# Minibinder mutations against a Caballeronia sensor histidine kinase

The target, a periplasmic sensor hybrid histidine kinase from Caballeronia (possibly a single domain of it): MHDLHGVSVLLVEDESSIAMLMEDMLELLGCNVADCASTLEDACARAQSGSFDVAILDVNLGGHPVYPAAAILREREIPFVFSTGYGHGGVSNEYQGVTILAKPFAMVDLERAVISALASRR

The starting design, a 92-residue minibinder: SPEAIGAAVEQNRAIVDMLVARGKREPDKVLNALRDFIRKHREFKEEVRREREESEDEDDRRFYQEQIEELERLERRLARAEAEAEAAIAAQ

The two are predicted to dock like this:
Amino acid sequence: MHDLHGVSVLLVEDESSIAMLMEDMLELLGCNVADCASTLEDACARAQSGSFDVAILDVNLGGHPVYPAAAILREREIPFVFSTGYGHGGVSNEYQGVTILAKPFAMVDLERAVISALASRR
Amino acid sequence: SPEAIGAAVEQNRAIVDMLVARGKREPDKVLNALRDFIRKHREFKEEVRREREESEDEDDRRFYQEQIEELERLERRLARAEAEAEAAIAAQ
Repeated sequence: MHDLHGVSVLLVEDESSIAMLMEDMLELLGCNVADCASTLEDACARAQSGSFDVAILDVNLGGHPVYPAAAILREREIPFVFSTGYGHGGVSNEYQGVTILAKPFAMVDLERAVISALASRR
Repeated sequence: SPEAIGAAVEQNRAIVDMLVARGKREPDKVLNALRDFIRKHREFKEEVRREREESEDEDDRRFYQEQIEELERLERRLARAEAEAEAAIAAQ
């Protein structure tokens, strides 16, 4: 908890129940969820102009890969985690080395993923 | 696999706990998420039933049956939460 106190998070997730669960988990970890986006268009807009320390990006947003938003964040040097669907961690080789949070996950998995992403920041 | 199914059931339990709690506090904000999740939960339960029927391993079949029974308990909790949220909204 103390490692993440005050960390501001952009959450990108198209399933509202999962977004609500992650928001609750992040708040228990001491994070501030700065914004939540459920579409690729909204995710890109927030990635471009938002102010936050880390992002959690669902790889598949209603059938659209999240990579355009990831590219924006990479250019801004904002760390991020990919969240992947059940049973598969199919993330493009272009993002090899990026922390992956596989669904389903426990709060400890979410905590570790965010810490790992922040630690990779230069 | 049984491990993947077990983990998914645990995540569904966490979502159910959260939705039930939020449904009591903010029924109007959560009702659509609750309805959507109920549909997805039922679909997942059918997936687990299919996995059980296709499994030849008796231990795996027993494990899947246990998971199906848990998913049924969670489904009853979700149905009750949906009804309570609808009633709370109607009383406004």

The site comprised a helical stretch of the target (Ser16, Ser17, Ile18, Met20, Leu21, Glu23 and Asp24) and the loop residues Glu15, Tyr86, Pro104 and Phe105. All structures and binding effects described here were computed, not measured.

On the binder's first helix, Ala8 lay against target Tyr86, while Gln11 rested on Pro104 and hydrogen-bonded to the Phe105 backbone. Binder Ala14 and Ile15 met Leu21, Met18 spanned Ser17, Met20 and Leu21, and Arg22 touched Met20 while forming salt bridges with Glu23 and Asp24. On its second helix, Val30 and Ala33 met target Met20, Phe37 covered Ser17, and Lys40 paired with Glu15.

Each step mutated the template, meaning the best design up to that point, and was compared with it.

## V30Y/K40E

V30Y/K40E brought a large predicted loss, with no reliable placement of the binder. Binder Val30 had packed against target Met20, and Lys40 had paired with Glu15. A bulky tyrosine may have crowded the first contact and an acid may have repelled the second, but the effects could not be separated.

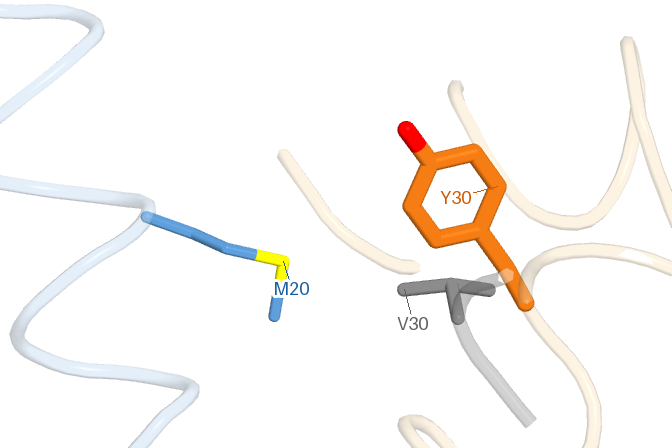
V30Y beside target Met20, with the old side chain in gray, the new one in orange and the target in blue. The close-ups each come from a single predicted structure, whose polar contacts are dashed; only those that persist from model to model count as bonds in the text.

## I15Q/R22Q

I15Q/R22Q was computed to be strongly unfavorable and gave no dependable binding geometry. The pair put a polar amide where binder Ile15 had covered target Leu21 and removed the charge that Arg22 had offered Glu23 and Asp24. Either could have been responsible.

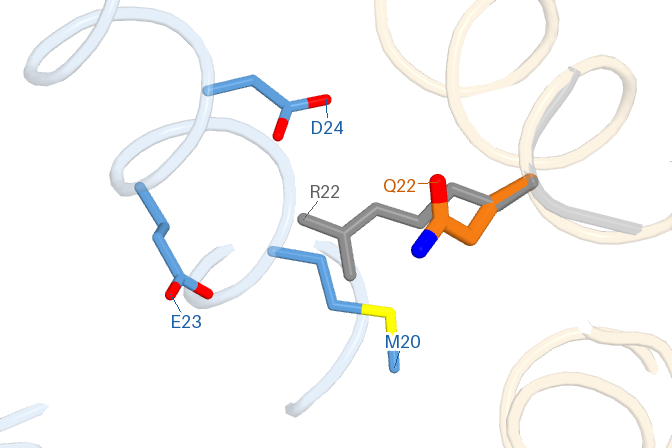
R22Q near target Met20, Glu23 and Asp24, with the variant superposed on the template's pose.

## M18I/F37N

A predicted loss followed M18I/F37N. Binder Ile18 kept target Met20 and Leu21 and reached Asp24, but gave up Ser17, which methionine had touched. Asn37 hydrogen-bonded to Ser17 in place of the phenyl ring's packing, and binder Ala33 left Met20. The new hydrogen bond apparently did not repay the altered packing.

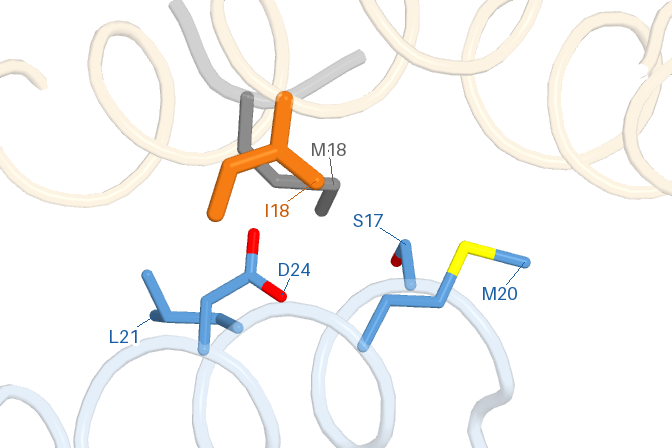
M18I among target Ser17, Met20, Leu21 and Asp24.

## V30E/K40R

V30E/K40R was a large predicted loss, and the complex could not be modelled with confidence. Arginine preserved the binder's positive charge opposite target Glu15, which cast suspicion on the acid placed by nonpolar Met20. However, arginine's larger head group might also have fitted poorly.

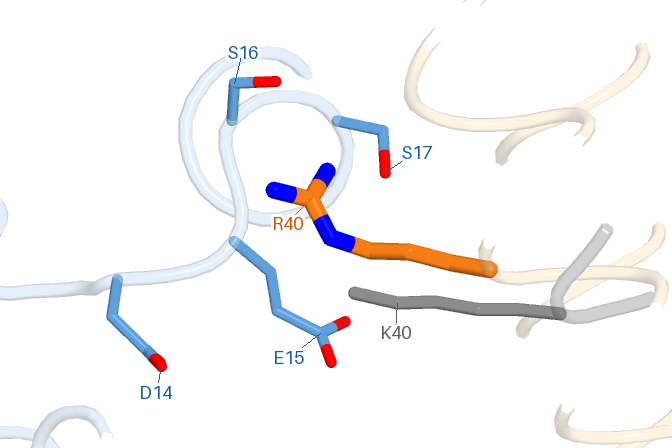
K40R near target Asp14, Glu15, Ser16 and Ser17.

## A4E

A4E was computed to be favorable and entered the template. Binder Ala4, early in the first helix, had no consistent target contact, and glutamate only grazed target Pro104. The contacts did not explain the gain, although acids often stabilize the N-terminal end of a helix.

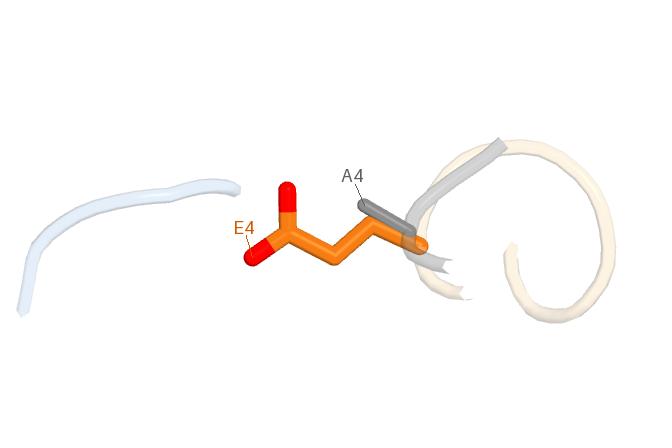
A4E, with no target residue near enough to be drawn.

## A14I

A14I produced a predicted loss. In this template, binder Ala14 only brushed target Leu21. Isoleucine packed against it, and binder Glu10 came onto Pro104. The added contact did not help, perhaps because a larger side chain disturbed how the helix sat.

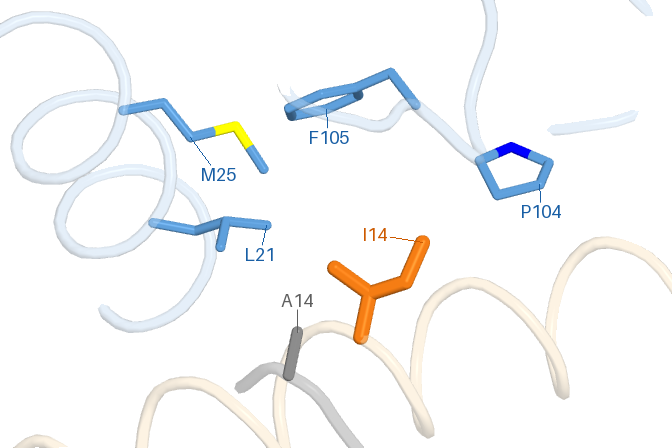
A14I facing target Leu21, Met25, Pro104 and Phe105.

## A8S

A8S gave a predicted gain and joined A4E in the template. Binder Ala8 had rested on target Tyr86, whereas serine lightly touched Pro104 instead. No new hydrogen bond appeared, and the contacts left the benefit unexplained.

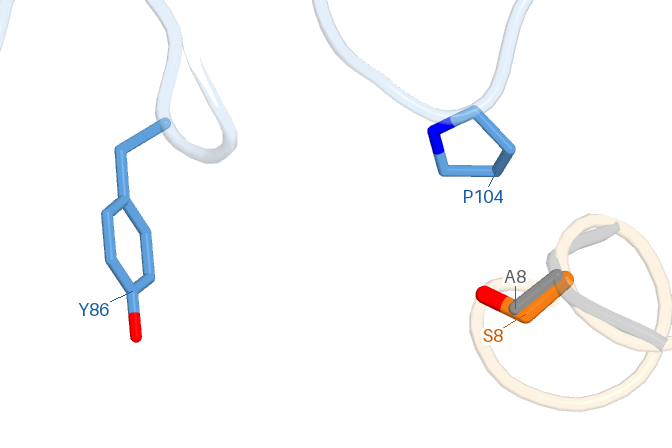
A8S with target Tyr86 and Pro104.

## Q11M/M18Y

Together, Q11M/M18Y were computed to be unfavorable. Binder Met11 gave up glutamine's hydrogen bond to the target Phe105 backbone and packed against Ile18, Lys103 and Pro104. Binder Tyr18 left Ser17 and hydrogen-bonded to Asp24 and the Met20 backbone.

Meanwhile, binder Arg22 lost its Glu23 salt bridge and a hydrogen bond it had by now made to that same backbone, and binder Asp36 approached the like-charged Glu15. Tyrosine may have displaced the arginine, though neither mutation was tested alone.

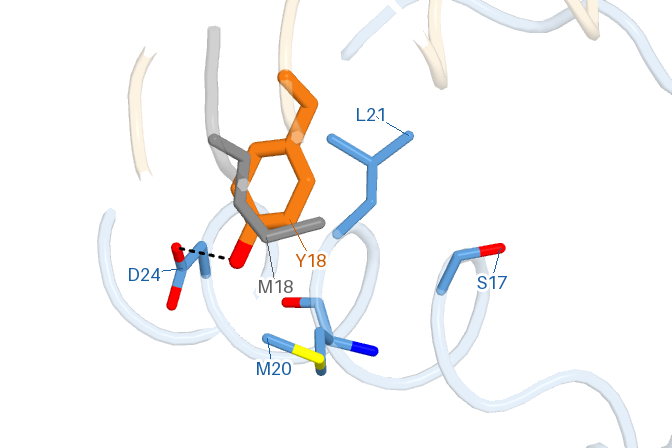
M18Y against target Ser17, Met20, Leu21 and Asp24.

## I15L/M18Y

The predicted loss from I15L/M18Y was large. Binder Leu15 extended beyond target Leu21 to Ser17 and Ile18, and Tyr18 made the same hydrogen bonds as before. Binder Arg22 again lost Glu23 and the Met20 backbone, while Gln11 lost its bond to Phe105. The new contacts seemed to come at the expense of established polar ones.

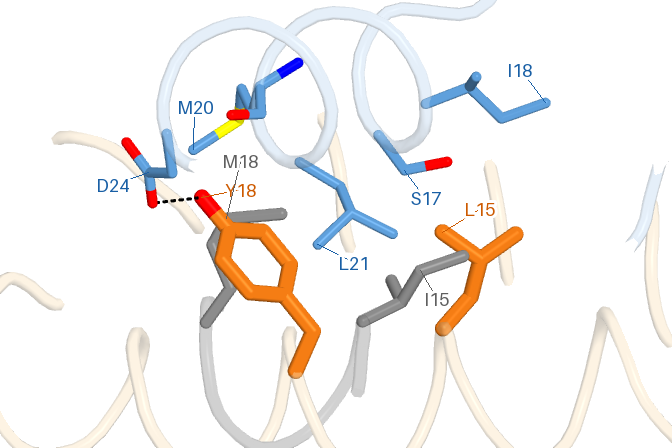
M18Y and I15L with target Ser17, Ile18, Met20, Leu21 and Asp24.

## A14I/I15L

A14I/I15L was computed to be highly unfavorable. Both new side chains packed on target Leu21, with Leu15 again reaching Ser17 and Ile18. Binder Arg22 lost the same bonds, this time without a tyrosine, and Phe37 came off Ser17. Reshaping the surface over Leu21 probably shifted the binder. A14I alone had cost less on an earlier template, suggesting that I15L added to the penalty.

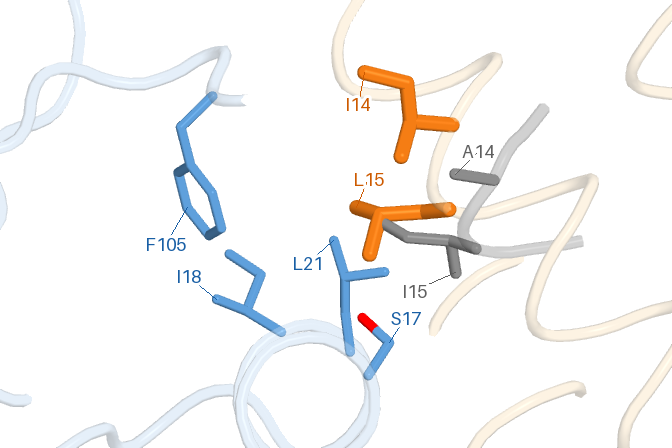
I15L and A14I near target Ser17, Ile18, Leu21 and Phe105.

## Q11M/E56R

Q11M/E56R yielded a predicted gain, and both mutations were carried forward. Binder Met11 traded glutamine's backbone hydrogen bond for packing across target Ile18, Leu21, Pro104 and Phe105, a nonpolar patch suited to a flexible, hydrophobic side chain. Binder Ala14 settled onto Leu21, while Val30 left Met20.

Position 56, in a binder loop, made no lasting target contact before or after. Met11 was therefore the likelier cause, though the charge reversal could have contributed.

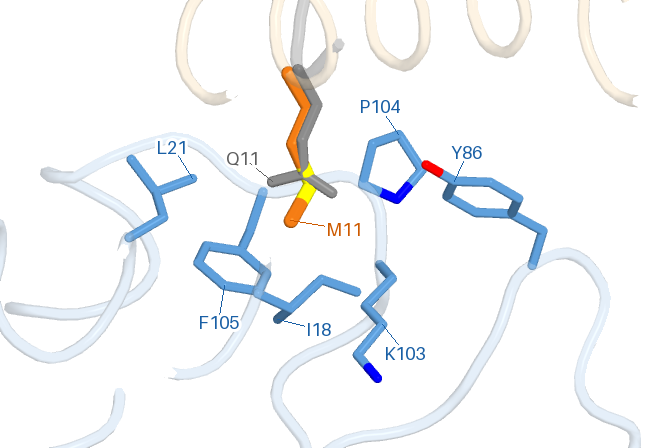
Q11M with target Ile18, Leu21, Tyr86, Lys103, Pro104 and Phe105.

## R22M

R22M alone caused a large predicted loss and left the binder's position unresolved. Methionine could in principle pack against target Met20, but could replace neither arginine's backbone hydrogen bond nor its salt bridges to Glu23 and Asp24. Those polar interactions appeared to anchor the binder.

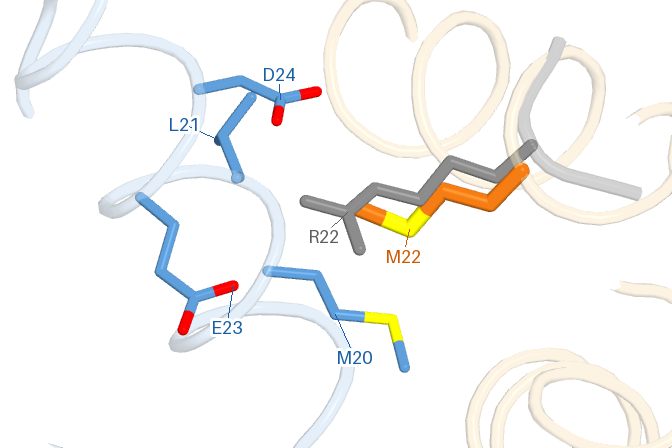
R22M by target Met20, Leu21, Glu23 and Asp24, with the variant overlaid on the template's pose.

## L19I

L19I was computed to be unfavorable. Binder Leu19 had skimmed target Ser17 and Met20, and isoleucine skimmed only Ser17. So small a difference explained little, though β-branched isoleucine is also generally less suited to helices.

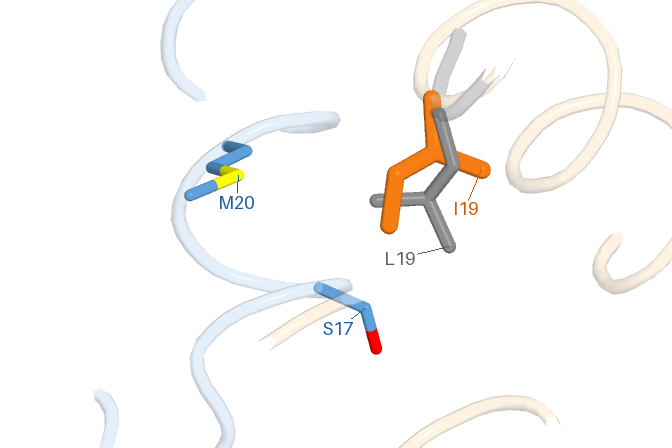
L19I beside target Ser17 and Met20.

## E10K

With E10K came a large predicted loss. Binder Glu10 had no regular partner on the target. Lysine packed on Pro104, while binder Met11 lost target Ile18. The lysine may have unsettled its neighbor, but the contacts hardly accounted for the size of the effect.

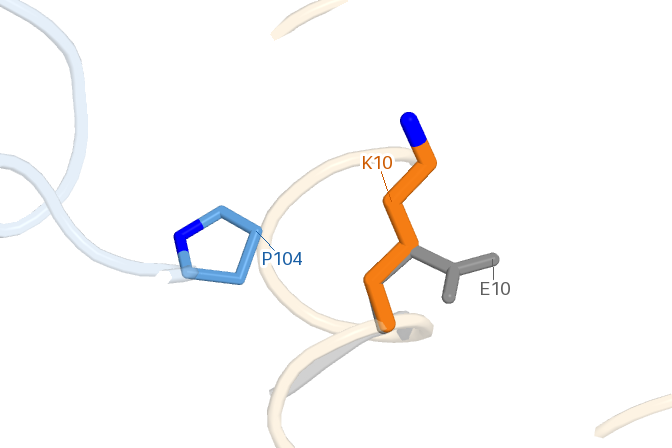
E10K next to target Pro104, with the previous binder superposed on the new pose.

## R22K/K40Q

R22K/K40Q was computed to be very unfavorable. Binder Lys22 kept a salt bridge to target Asp24 but lost Glu23 and Met20, and Gln40 offered Glu15 a hydrogen bond in place of a salt bridge. Lysine probably could not match the reach of arginine's broad guanidinium group, although the charge removed at position 40 may have mattered too.

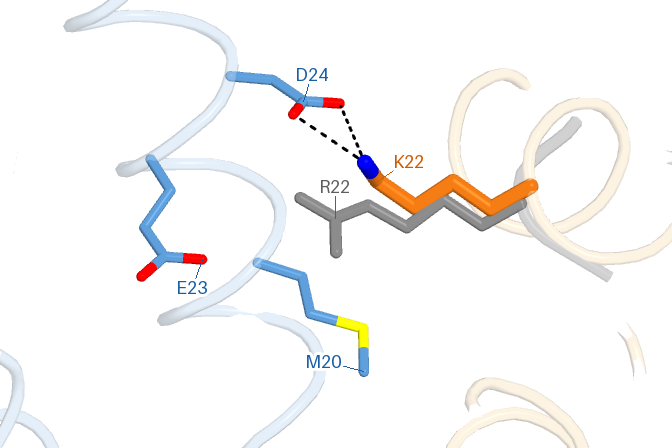
R22K with target Met20, Glu23 and Asp24.

## F37L

F37L led to a large predicted loss. Leucine scarcely reached target Ser17, which the phenyl ring had covered. Farther away, binder Met11 lost target Ile18, and Arg22 lost Glu23 and the Met20 backbone. The ring thus seemed to help position the whole binder.

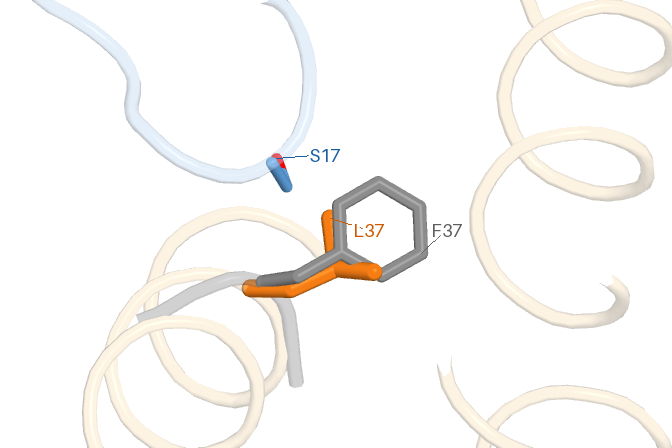
F37L opposite target Ser17.

## A14L

For A14L, the predicted loss was large. Binder Ala14 had packed on target Leu21, whereas leucine only grazed Leu21, Pro104 and Phe105. Binder Met11 and Ile15 both lost Leu21, and Ala7 and Glu10 met the target's loops. As with isoleucine, extra bulk here probably changed the seating of the helix.

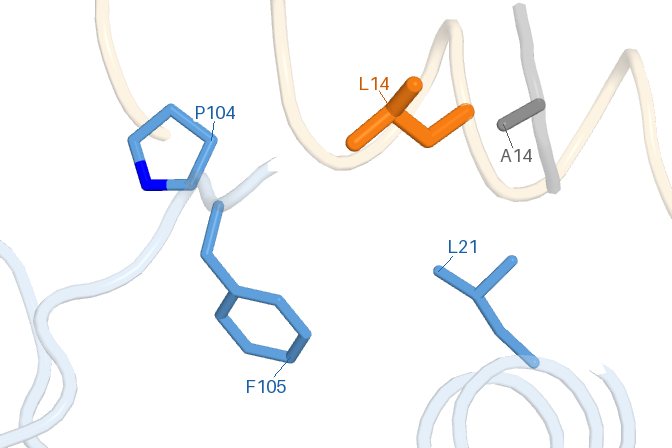
A14L near target Leu21, Pro104 and Phe105.

## M11W/F37L

M11W/F37L was computed to be strongly unfavorable. Binder Trp11 retained target Leu21, Pro104 and Phe105 but missed Ile18, and Leu37 again made only faint contact with Ser17. Binder Ala14 left Leu21, and Arg22 lost its backbone hydrogen bond. Since F37L alone had been very costly, tryptophan's own effect remained unclear.

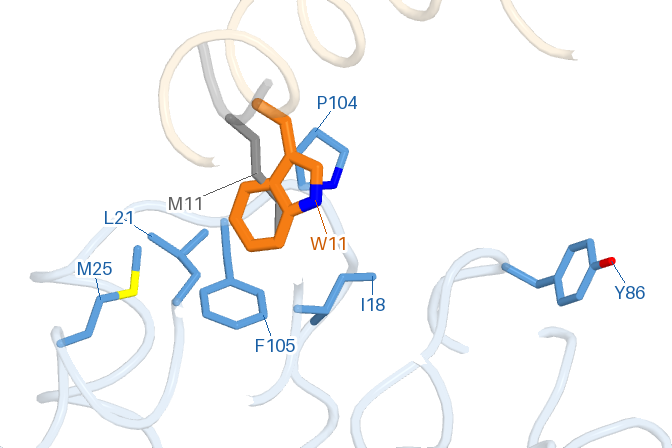
M11W with target Ile18, Leu21, Met25, Tyr86, Pro104 and Phe105.

## Final design

The best design carried A4E/A8S/Q11M/E56R, with a confidently modelled interface and a large predicted gain over the start.

Its sequence: SPEEIGASVEMNRAIVDMLVARGKREPDKVLNALRDFIRKHREFKEEVRREREESRDEDDRRFYQEQIEELERLERRLARAEAEAEAAIAAQ

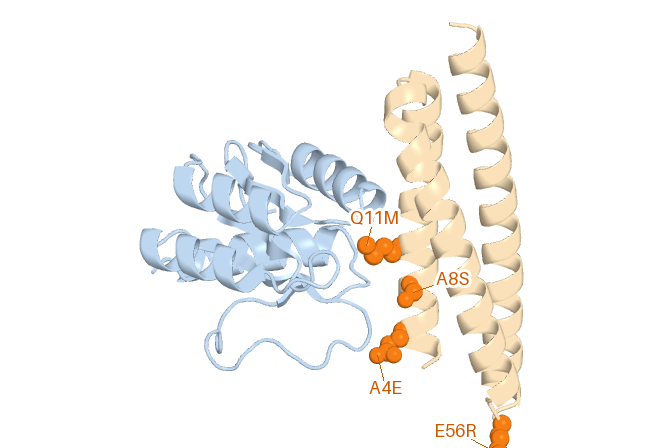
The final complex, with the target in pale blue, the binder in pale orange and the mutated side chains as orange spheres.

## What the target wants from a binder

The predictions favored a closely fitted nonpolar face on the first helix. Binder Met11 covered target Ile18, Leu21, Pro104 and Phe105, with small Ala7 and Ser8 beside Pro104. Ala14 and Ile15 sat on Leu21, and Met18 spanned Ser17, Met20 and Leu21. On the second helix, Ala33 met Met20, and aromatic Phe37 was preferred to leucine over Ser17.

The favored designs flanked this face with positive charges: binder Arg22 for target Glu23, Asp24 and the Met20 backbone, and Lys40 for Glu15. Glu4 helped for reasons the contacts did not reveal, and Arg56 was never tested alone.

The predictions argued against enlarging binder Ala14, replacing Arg22, shrinking Phe37, or introducing E10K or L19I. Mutations at positions 15, 18, 30 and 40 also fared poorly, though only in combinations. Added contacts were not favored when they came with the loss of Arg22's bonds or of the close packing on target Leu21.